The surface this antibody Fv covers is a patchwork of helices and loops, with aromatic side chains set among acidic and basic ones. It belongs to a glutaredoxin domain-containing protein from Gammaproteobacteria.

Here is the target: MPLKALALLLFSLVIADYFHLLEPRLTPNNKSVILYSTSWCRYCEQARDFFTRQNIHFIEKDIERDPIARQEYEQYHGQGVPLIVINDTLMQGFQARRFQQLYEK

And here is the starting binder: VH: QVQLVQSGAEVKKPGASVKVSCRASGYTYTYGVTSWVRQAPGQGLEWMGWISLSLGFTDYSQKLQGRVTMTTDTSTNTVYMELRTLQSDDTAVYYCARSDSDDDDASSDEAMTVWGQGTTVTVSS VL: DVVMTQSPLSLPVTLGQPASISCRSSQSLVFFGISTFLNWFQQGPGQSPRRLIYKASNRSSGVPDRFSGSGSGTDFTLKISRVEAEDVGVYYCMQDLTYPDTFGGGTKVEIK

Computed backbone of the complex, before any changes:
Amino acid sequence: MPLKALALLLFSLVIADYFHLLEPRLTPNNKSVILYSTSWCRYCEQARDFFTRQNIHFIEKDIERDPIARQEYEQYHGQGVPLIVINDTLMQGFQARRFQQLYEK
Amino acid sequence: QVQLVQSGAEVKKPGASVKVSCRASGYTYTYGVTSWVRQAPGQGLEWMGWISLSLGFTDYSQKLQGRVTMTTDTSTNTVYMELRTLQSDDTAVYYCARSDSDDDDASSDEAMTVWGQGTTVTVSS
Amino acid sequence: DVVMTQSPLSLPVTLGQPASISCRSSQSLVFFGISTFLNWFQQGPGQSPRRLIYKASNRSSGVPDRFSGSGSGTDFTLKISRVEAEDVGVYYCMQDLTYPDTFGGGTKVEIK
Repeated sequence: MPLKALALLLFSLVIADYFHLLEPRLTPNNKSVILYSTSWCRYCEQARDFFTRQNIHFIEKDIERDPIARQEYEQYHGQGVPLIVINDTLMQGFQARRFQQLYEK
Repeated sequence: QVQLVQSGAEVKKPGASVKVSCRASGYTYTYGVTSWVRQAPGQGLEWMGWISLSLGFTDYSQKLQGRVTMTTDTSTNTVYMELRTLQSDDTAVYYCARSDSDDDDASSDEAMTVWGQGTTVTVSS
Repeated sequence: DVVMTQSPLSLPVTLGQPASISCRSSQSLVFFGISTFLNWFQQGPGQSPRRLIYKASNRSSGVPDRFSGSGSGTDFTLKISRVEAEDVGVYYCMQDLTYPDTFGGGTKVEIK
């Protein structure tokens, strides 16, 4: 690799890292995404931020304030917040890489 | 405005338990969480955990595993923190903290914005 | 657990002069370039803590604009543009990206 090409590559990586452009980018698909949440939950906030940044459509259901949402959550045997449902697959809590694996599978 | 009023100072012997109360006043029953933070004499702040007021969900510091229990009494807008098997290094001021809002738009950005006055727990033989 | 390291431990300041407090985290507190999960608290002598800054740079309600937060990734700074007598106390950074919440060791600000 010529020295100029290496220098441009290194500069591009520094710029990408500064703007977080090396983070995974998801392509929206037809899978249903439901977020069972509360307003105060920090991992719910992270999930919302991630879905919004990735342009992923989702339905949010607040289990503290909506009795129907709470009943659905309990039928899924939820254990804390968030509980994320991707089609028929459950995800307890939120981790961006785990979500990507389930969403793109 | 929400004010958090904690129970009074306690002196305990090693091996005993303490139960500190944190009552919201000037406001009725609320959604959200109450967090507990302690501060040993001359030391910094240490997070202990939180409890959801309406859901009863809890998350405790692993350092306190098996020794801490948090509960709520919604009829009195009160949260309790019980610490069992007390040791001398549990001597601290114990604080409760939560958001200053209970509307539908309350969020984590408002967390720990209202603090109780603190409860001094002294563990000595 | 995320370790939060503050410096200096003690910061003697002159009234009317700027002050700067540093906080470093053991891992990035920036989530996808969207949010930074770093808070600053102030504790006056004999007082309960008070939140000054959330999301690295946003002042909580009622906090004077002489307080400002900055930083990204793992390095954060709280600045007081002109120290006033009421600013004495201990300042703590705290991360709330992941449980457990963890505080820095504190920086004691005092008037010299």

Every structure and every change in binding here comes from computation, not measurement. Numbering runs sequentially along each chain, without an antibody scheme. Each trial edits the best design so far, the incumbent.

We begin with heavy-chain G32H+L55Q, and with these in place the binder is predicted to underperform the incumbent by a wide margin. The glycine's backbone hydrogen-bonds to target E64, and the leucine rests against target I63 and E64. The variant cannot be placed reliably on the target, so its contacts offer no explanation.

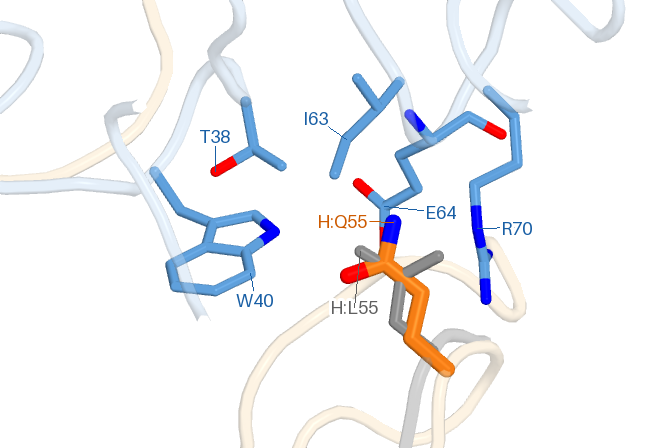
Heavy-chain L55Q is overlaid on the earlier pose near target I63, E64 and R70, with the old side chain gray, the new one orange and target residues blue. Only one of the repeated predictions is pictured each time, with dashes for its possible hydrogen bonds; the text counts only contacts that most of the models share.

Relative to the incumbent, heavy-chain L55Y+F57S makes the computed interaction far weaker. The phenylalanine lies against target I63, Y73 and G80, a surface serine is probably too small to cover. But again no trustworthy pose emerges, and either edit could be responsible.

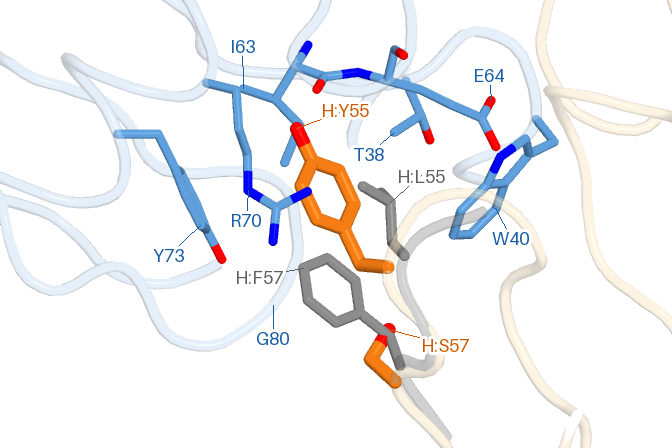
Heavy-chain L55Y+F57S is overlaid on the earlier pose, near target I63, E64, Y73 and G80.

The variant with heavy-chain S108T + light-chain F37Y is expected to bind more strongly than the incumbent. The threonine loses serine's hydrogen bond to target E45, while the tyrosine gains one to that glutamate and stays against target Q46. Acidic heavy-chain D109 also leaves the glutamate's vicinity, though hydrogen bonds to target R65 and D49 disappear. Tyrosine's hydroxyl plausibly suits the carboxylate, but the credit belongs to the pair, and both carry forward.

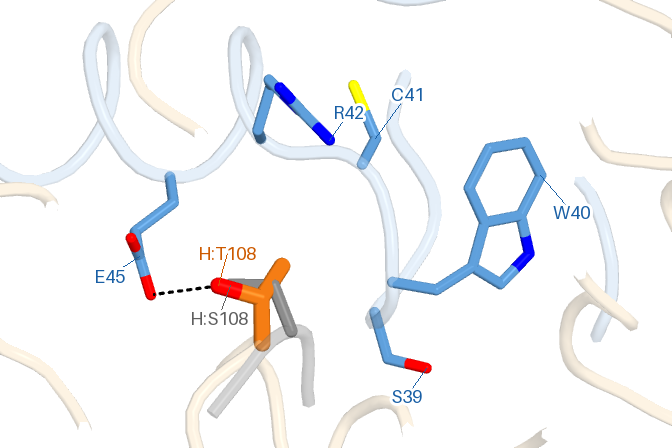
Heavy-chain S108T appears with target S39, W40, R42 and E45.

After heavy-chain Y31S + light-chain F32N, predicted binding deteriorates. The tyrosine leans on target E64 and R65, and the phenylalanine covers target L22, E23, P24 and A96. Their small polar replacements only graze the target, which suggests that lost packing is the cost.

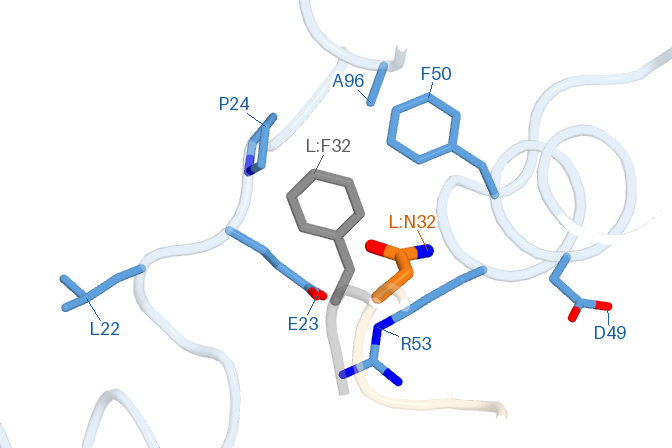
Light-chain F32N is shown with target L22, E23, P24, F50 and A96.

With heavy-chain Y31D + light-chain F31L in place, the model has the target engaged worse than by the incumbent. The aspartate forms a salt bridge with target R65, but also sits beside the like charge of target E64. The leucine keeps target Q46 and loses the ring's contact with target F50 and F94, while light-chain Y99 drops its hydrogen bond to target R42. We cannot separate these effects.

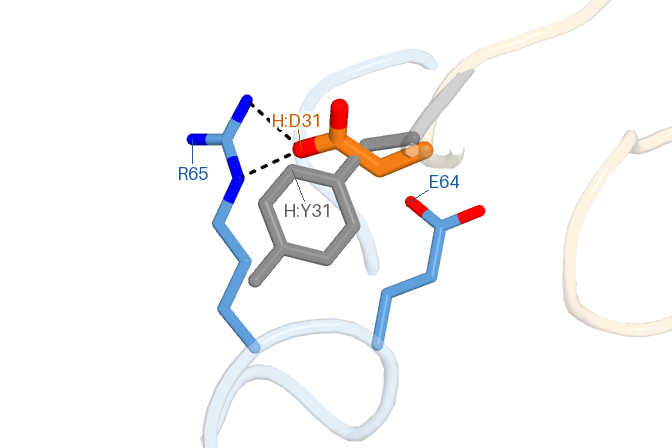
Heavy-chain Y31D sits beside target E64 and R65.

The binder with heavy-chain D104G is predicted to outbind the incumbent. This CDR-H3 position only brushes target R65, before and after. Nearby, however, heavy-chain T108 settles against target R42 and E45, so glycine's flexibility may let the loop seat better, even though heavy-chain D109 approaches target E45 again. We keep the edit.

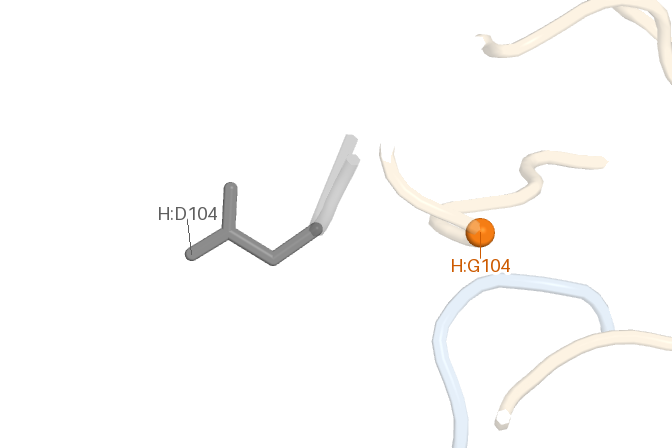
Heavy-chain D104G is shown with the old binder overlaid on the new pose and no target residue near enough to draw.

With light-chain F32Y+T98E in place, the binder outperforms the incumbent in the prediction. The tyrosine retains target P24 and A96 and extends to target L22 and E23, while heavy-chain A106 comes against target W40. Light-chain position 98 skims target R42 and Y43 either way. Broader ring contact may help, as may a negative charge near the arginine, and both edits join the incumbent.

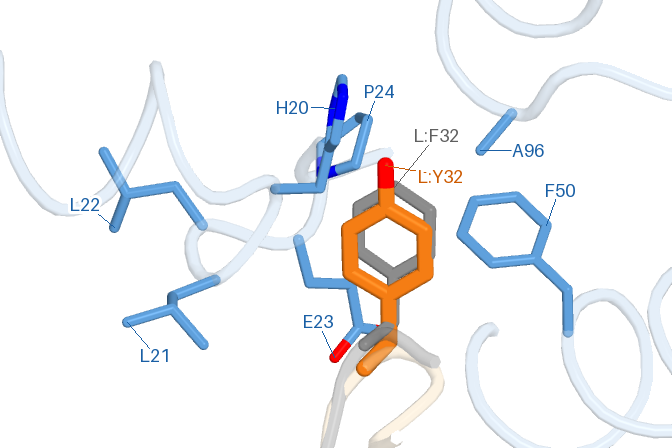
Light-chain F32Y appears among target L22, E23, P24 and A96.

Relative to this new incumbent, heavy-chain Y31R+A111L makes the modelled interaction weaker. Arginine still lies along target E64 and R65, but brings a positive charge next to the latter. The leucine just reaches target W40, where alanine has no lasting contact, and heavy-chain A106 slips off that tryptophan.

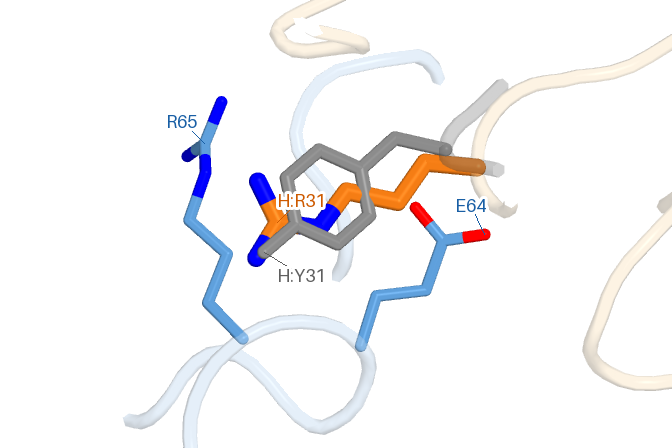
Heavy-chain Y31R is drawn with target E64 and R65.

The variant with heavy-chain L55H + light-chain F31S is expected to bind on par with the incumbent. Histidine preserves leucine's packing against target I63, E64 and R70 and adds a hydrogen bond to that arginine. Serine trades ring contact with target Q46 and F50 for a hydrogen bond to target D49, and heavy-chain G32 loses its bond to target E64. Gains and losses may cancel, and the incumbent stays.

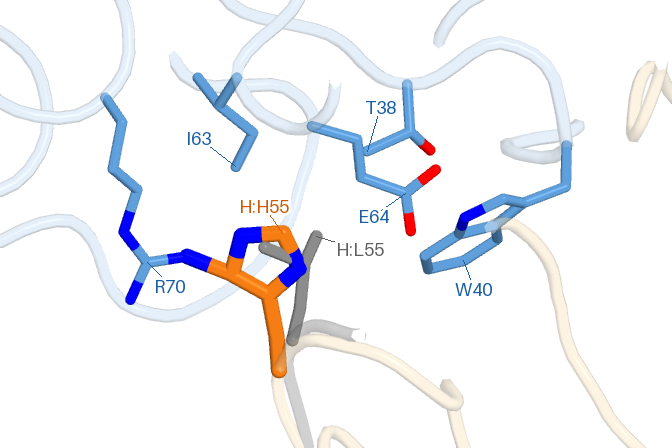
Heavy-chain L55H is shown near target I63, E64 and R70.

After heavy-chain Y31G+A106I, computed binding remains comparable. Glycine gives up most of tyrosine's contact, but heavy-chain Y29 now hydrogen-bonds to target E64. The isoleucine exchanges alanine's packing for backbone hydrogen bonds to target S39 and W40. These may make up for the missing ring, though neither edit is kept.

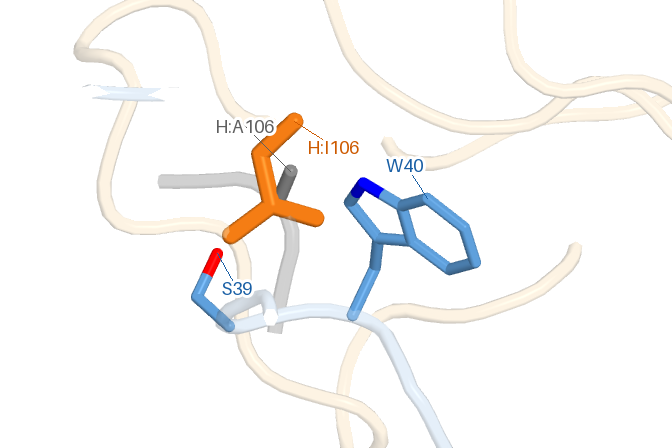
Heavy-chain A106I appears beside target S39 and W40.

With heavy-chain Y31R + light-chain Y32D in place, the target is predicted to be engaged far worse than by the incumbent. Neither new residue holds a stable contact. The light-chain ring's coverage of target L22, E23, P24 and A96 is gone, and aspartate seems a poor partner for a largely nonpolar patch that already contains an acid.

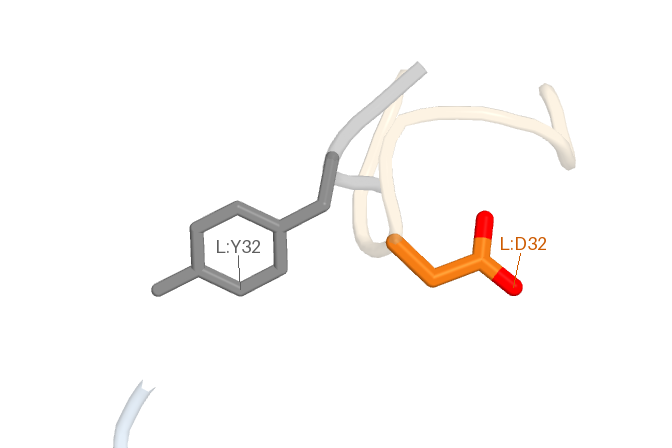
Light-chain Y32D is shown with the old binder overlaid on the new pose and no target residue within drawing range.

The binder with heavy-chain S54N matches the incumbent in the prediction and is not adopted. Serine's hydrogen bond to target E64 gives way to a glancing contact, so that bond appears dispensable.

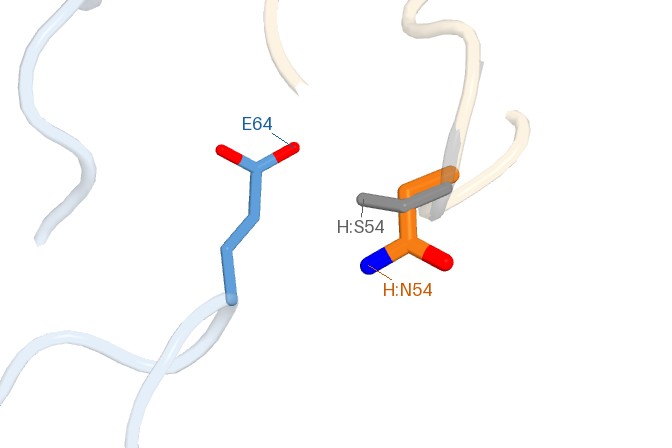
Heavy-chain S54N is drawn with target E64.

With heavy-chain Y31R alone in place, the binder is expected to underperform the incumbent. Packing against target E64 and R65 persists, so repulsion from target R65 is the likely cost. Heavy-chain A106 also leaves target W40, but that happens in trials with unchanged outcomes too.

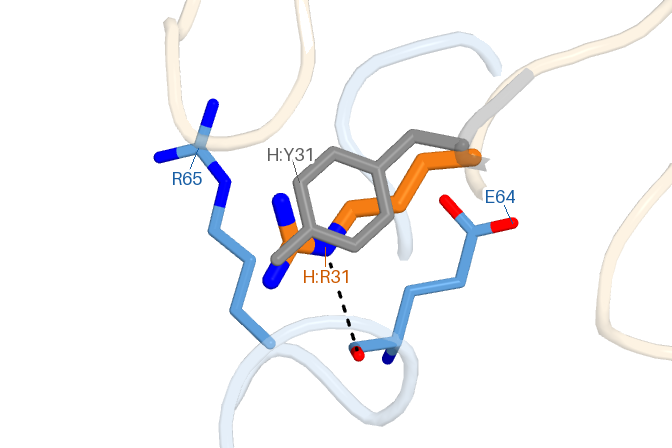
Heavy-chain Y31R sits next to target E64 and R65.

Relative to the incumbent, heavy-chain D105T makes the computed interaction neither stronger nor weaker. Aspartate grazes target R65, and threonine grazes target S39 and R65. The position looks peripheral, and the aspartate stays.

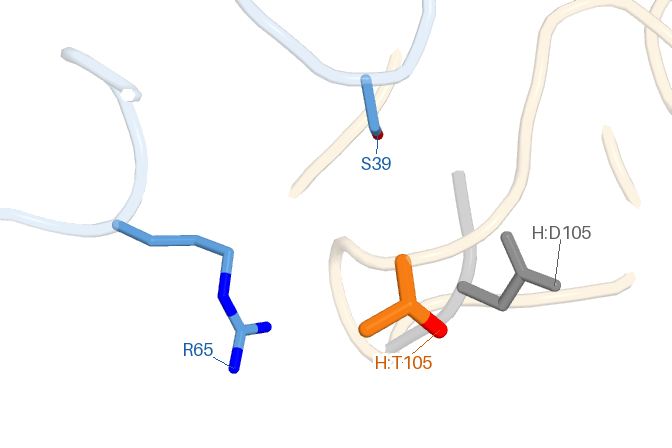
Heavy-chain D105T appears with target S39 and R65.

The heavy-chain F57N+D109E variant is expected to bind far more weakly than the incumbent. Phenylalanine fits against target I63, Y73, G80 and V81, whereas asparagine scarcely reaches the surface, and heavy-chain L55 loses target R70. The glutamate, like the aspartate, remains near the negative charge of target E45. Losing the ring is the likelier cause, in line with the earlier serine there, although neither trial isolates it.

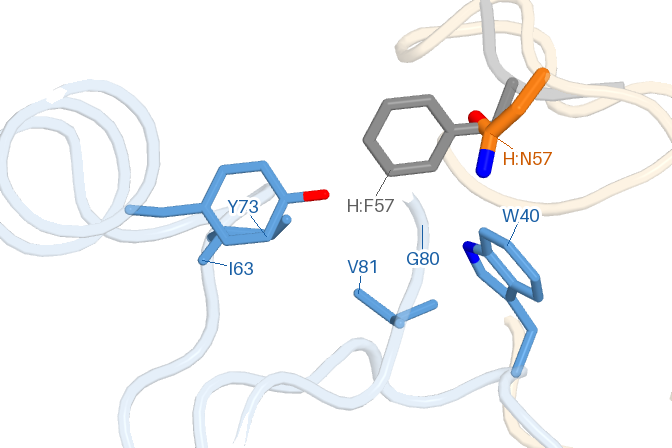
Heavy-chain F57N is shown among target W40, I63, Y73, G80 and V81.

After light-chain S28D+Y99I, predicted binding deteriorates. Light-chain position 28 has no persistent contact in either form. The tyrosine, however, lies against target R42 and Y43 and hydrogen-bonds to both, the latter through backbone. Isoleucine, with neither ring nor hydroxyl, hardly meets them, which probably explains the decline.

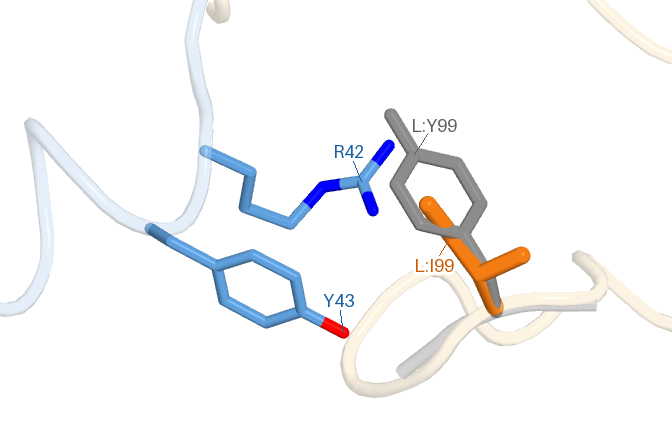
Light-chain Y99I is drawn with target R42 and Y43.

The best design overall therefore carries heavy-chain D104G+S108T and light-chain F32Y+F37Y+T98E. It is predicted to bind far better than the start, with a confidently modelled interface.

Here is its sequence: VH: QVQLVQSGAEVKKPGASVKVSCRASGYTYTYGVTSWVRQAPGQGLEWMGWISLSLGFTDYSQKLQGRVTMTTDTSTNTVYMELRTLQSDDTAVYYCARSDSDDGDASTDEAMTVWGQGTTVTVSS VL: DVVMTQSPLSLPVTLGQPASISCRSSQSLVFYGISTYLNWFQQGPGQSPRRLIYKASNRSSGVPDRFSGSGSGTDFTLKISRVEAEDVGVYYCMQDLEYPDTFGGGTKVEIK

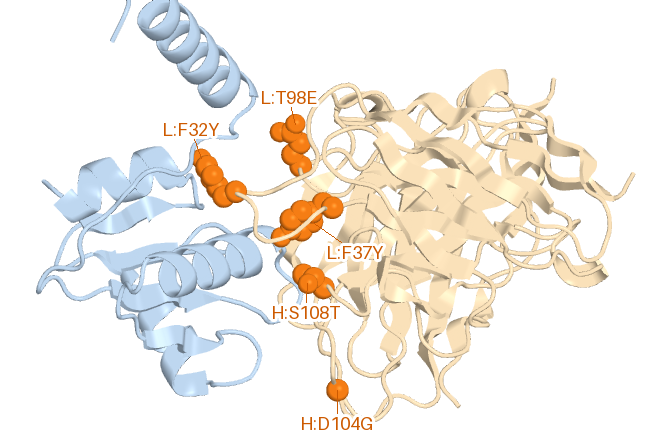
The whole final complex shows the target in pale blue, the binder in pale orange and the side chains that differ from the start as orange spheres.

So what does this target want? The predictions favor aromatic rings at heavy-chain 57, against target I63 and Y73; at light-chain 32, over target P24 and A96; and at light-chain 99, where tyrosine also hydrogen-bonds to target R42. Around target E45, they favor light-chain Y37 together with heavy-chain T108, helped by a flexible glycine at heavy-chain 104. Heavy-chain V33, W50 and S52 against target W40, and the salt bridges from light-chain K55 and D101 to target E45 and R42, remain in the interface but go untested.

There seems to be latitude at heavy-chain 54 and 105, and in particular pairings at heavy-chain 55 and light-chain 31. At heavy-chain 31, tyrosine serves well and glycine is tolerated alongside heavy-chain A106I. The predictions argue against arginine there, and perhaps any charge, since target E64 and R65 present both signs. Above all, they discourage trading the rings at heavy-chain 57 and light-chain 32 for small polar or acidic side chains.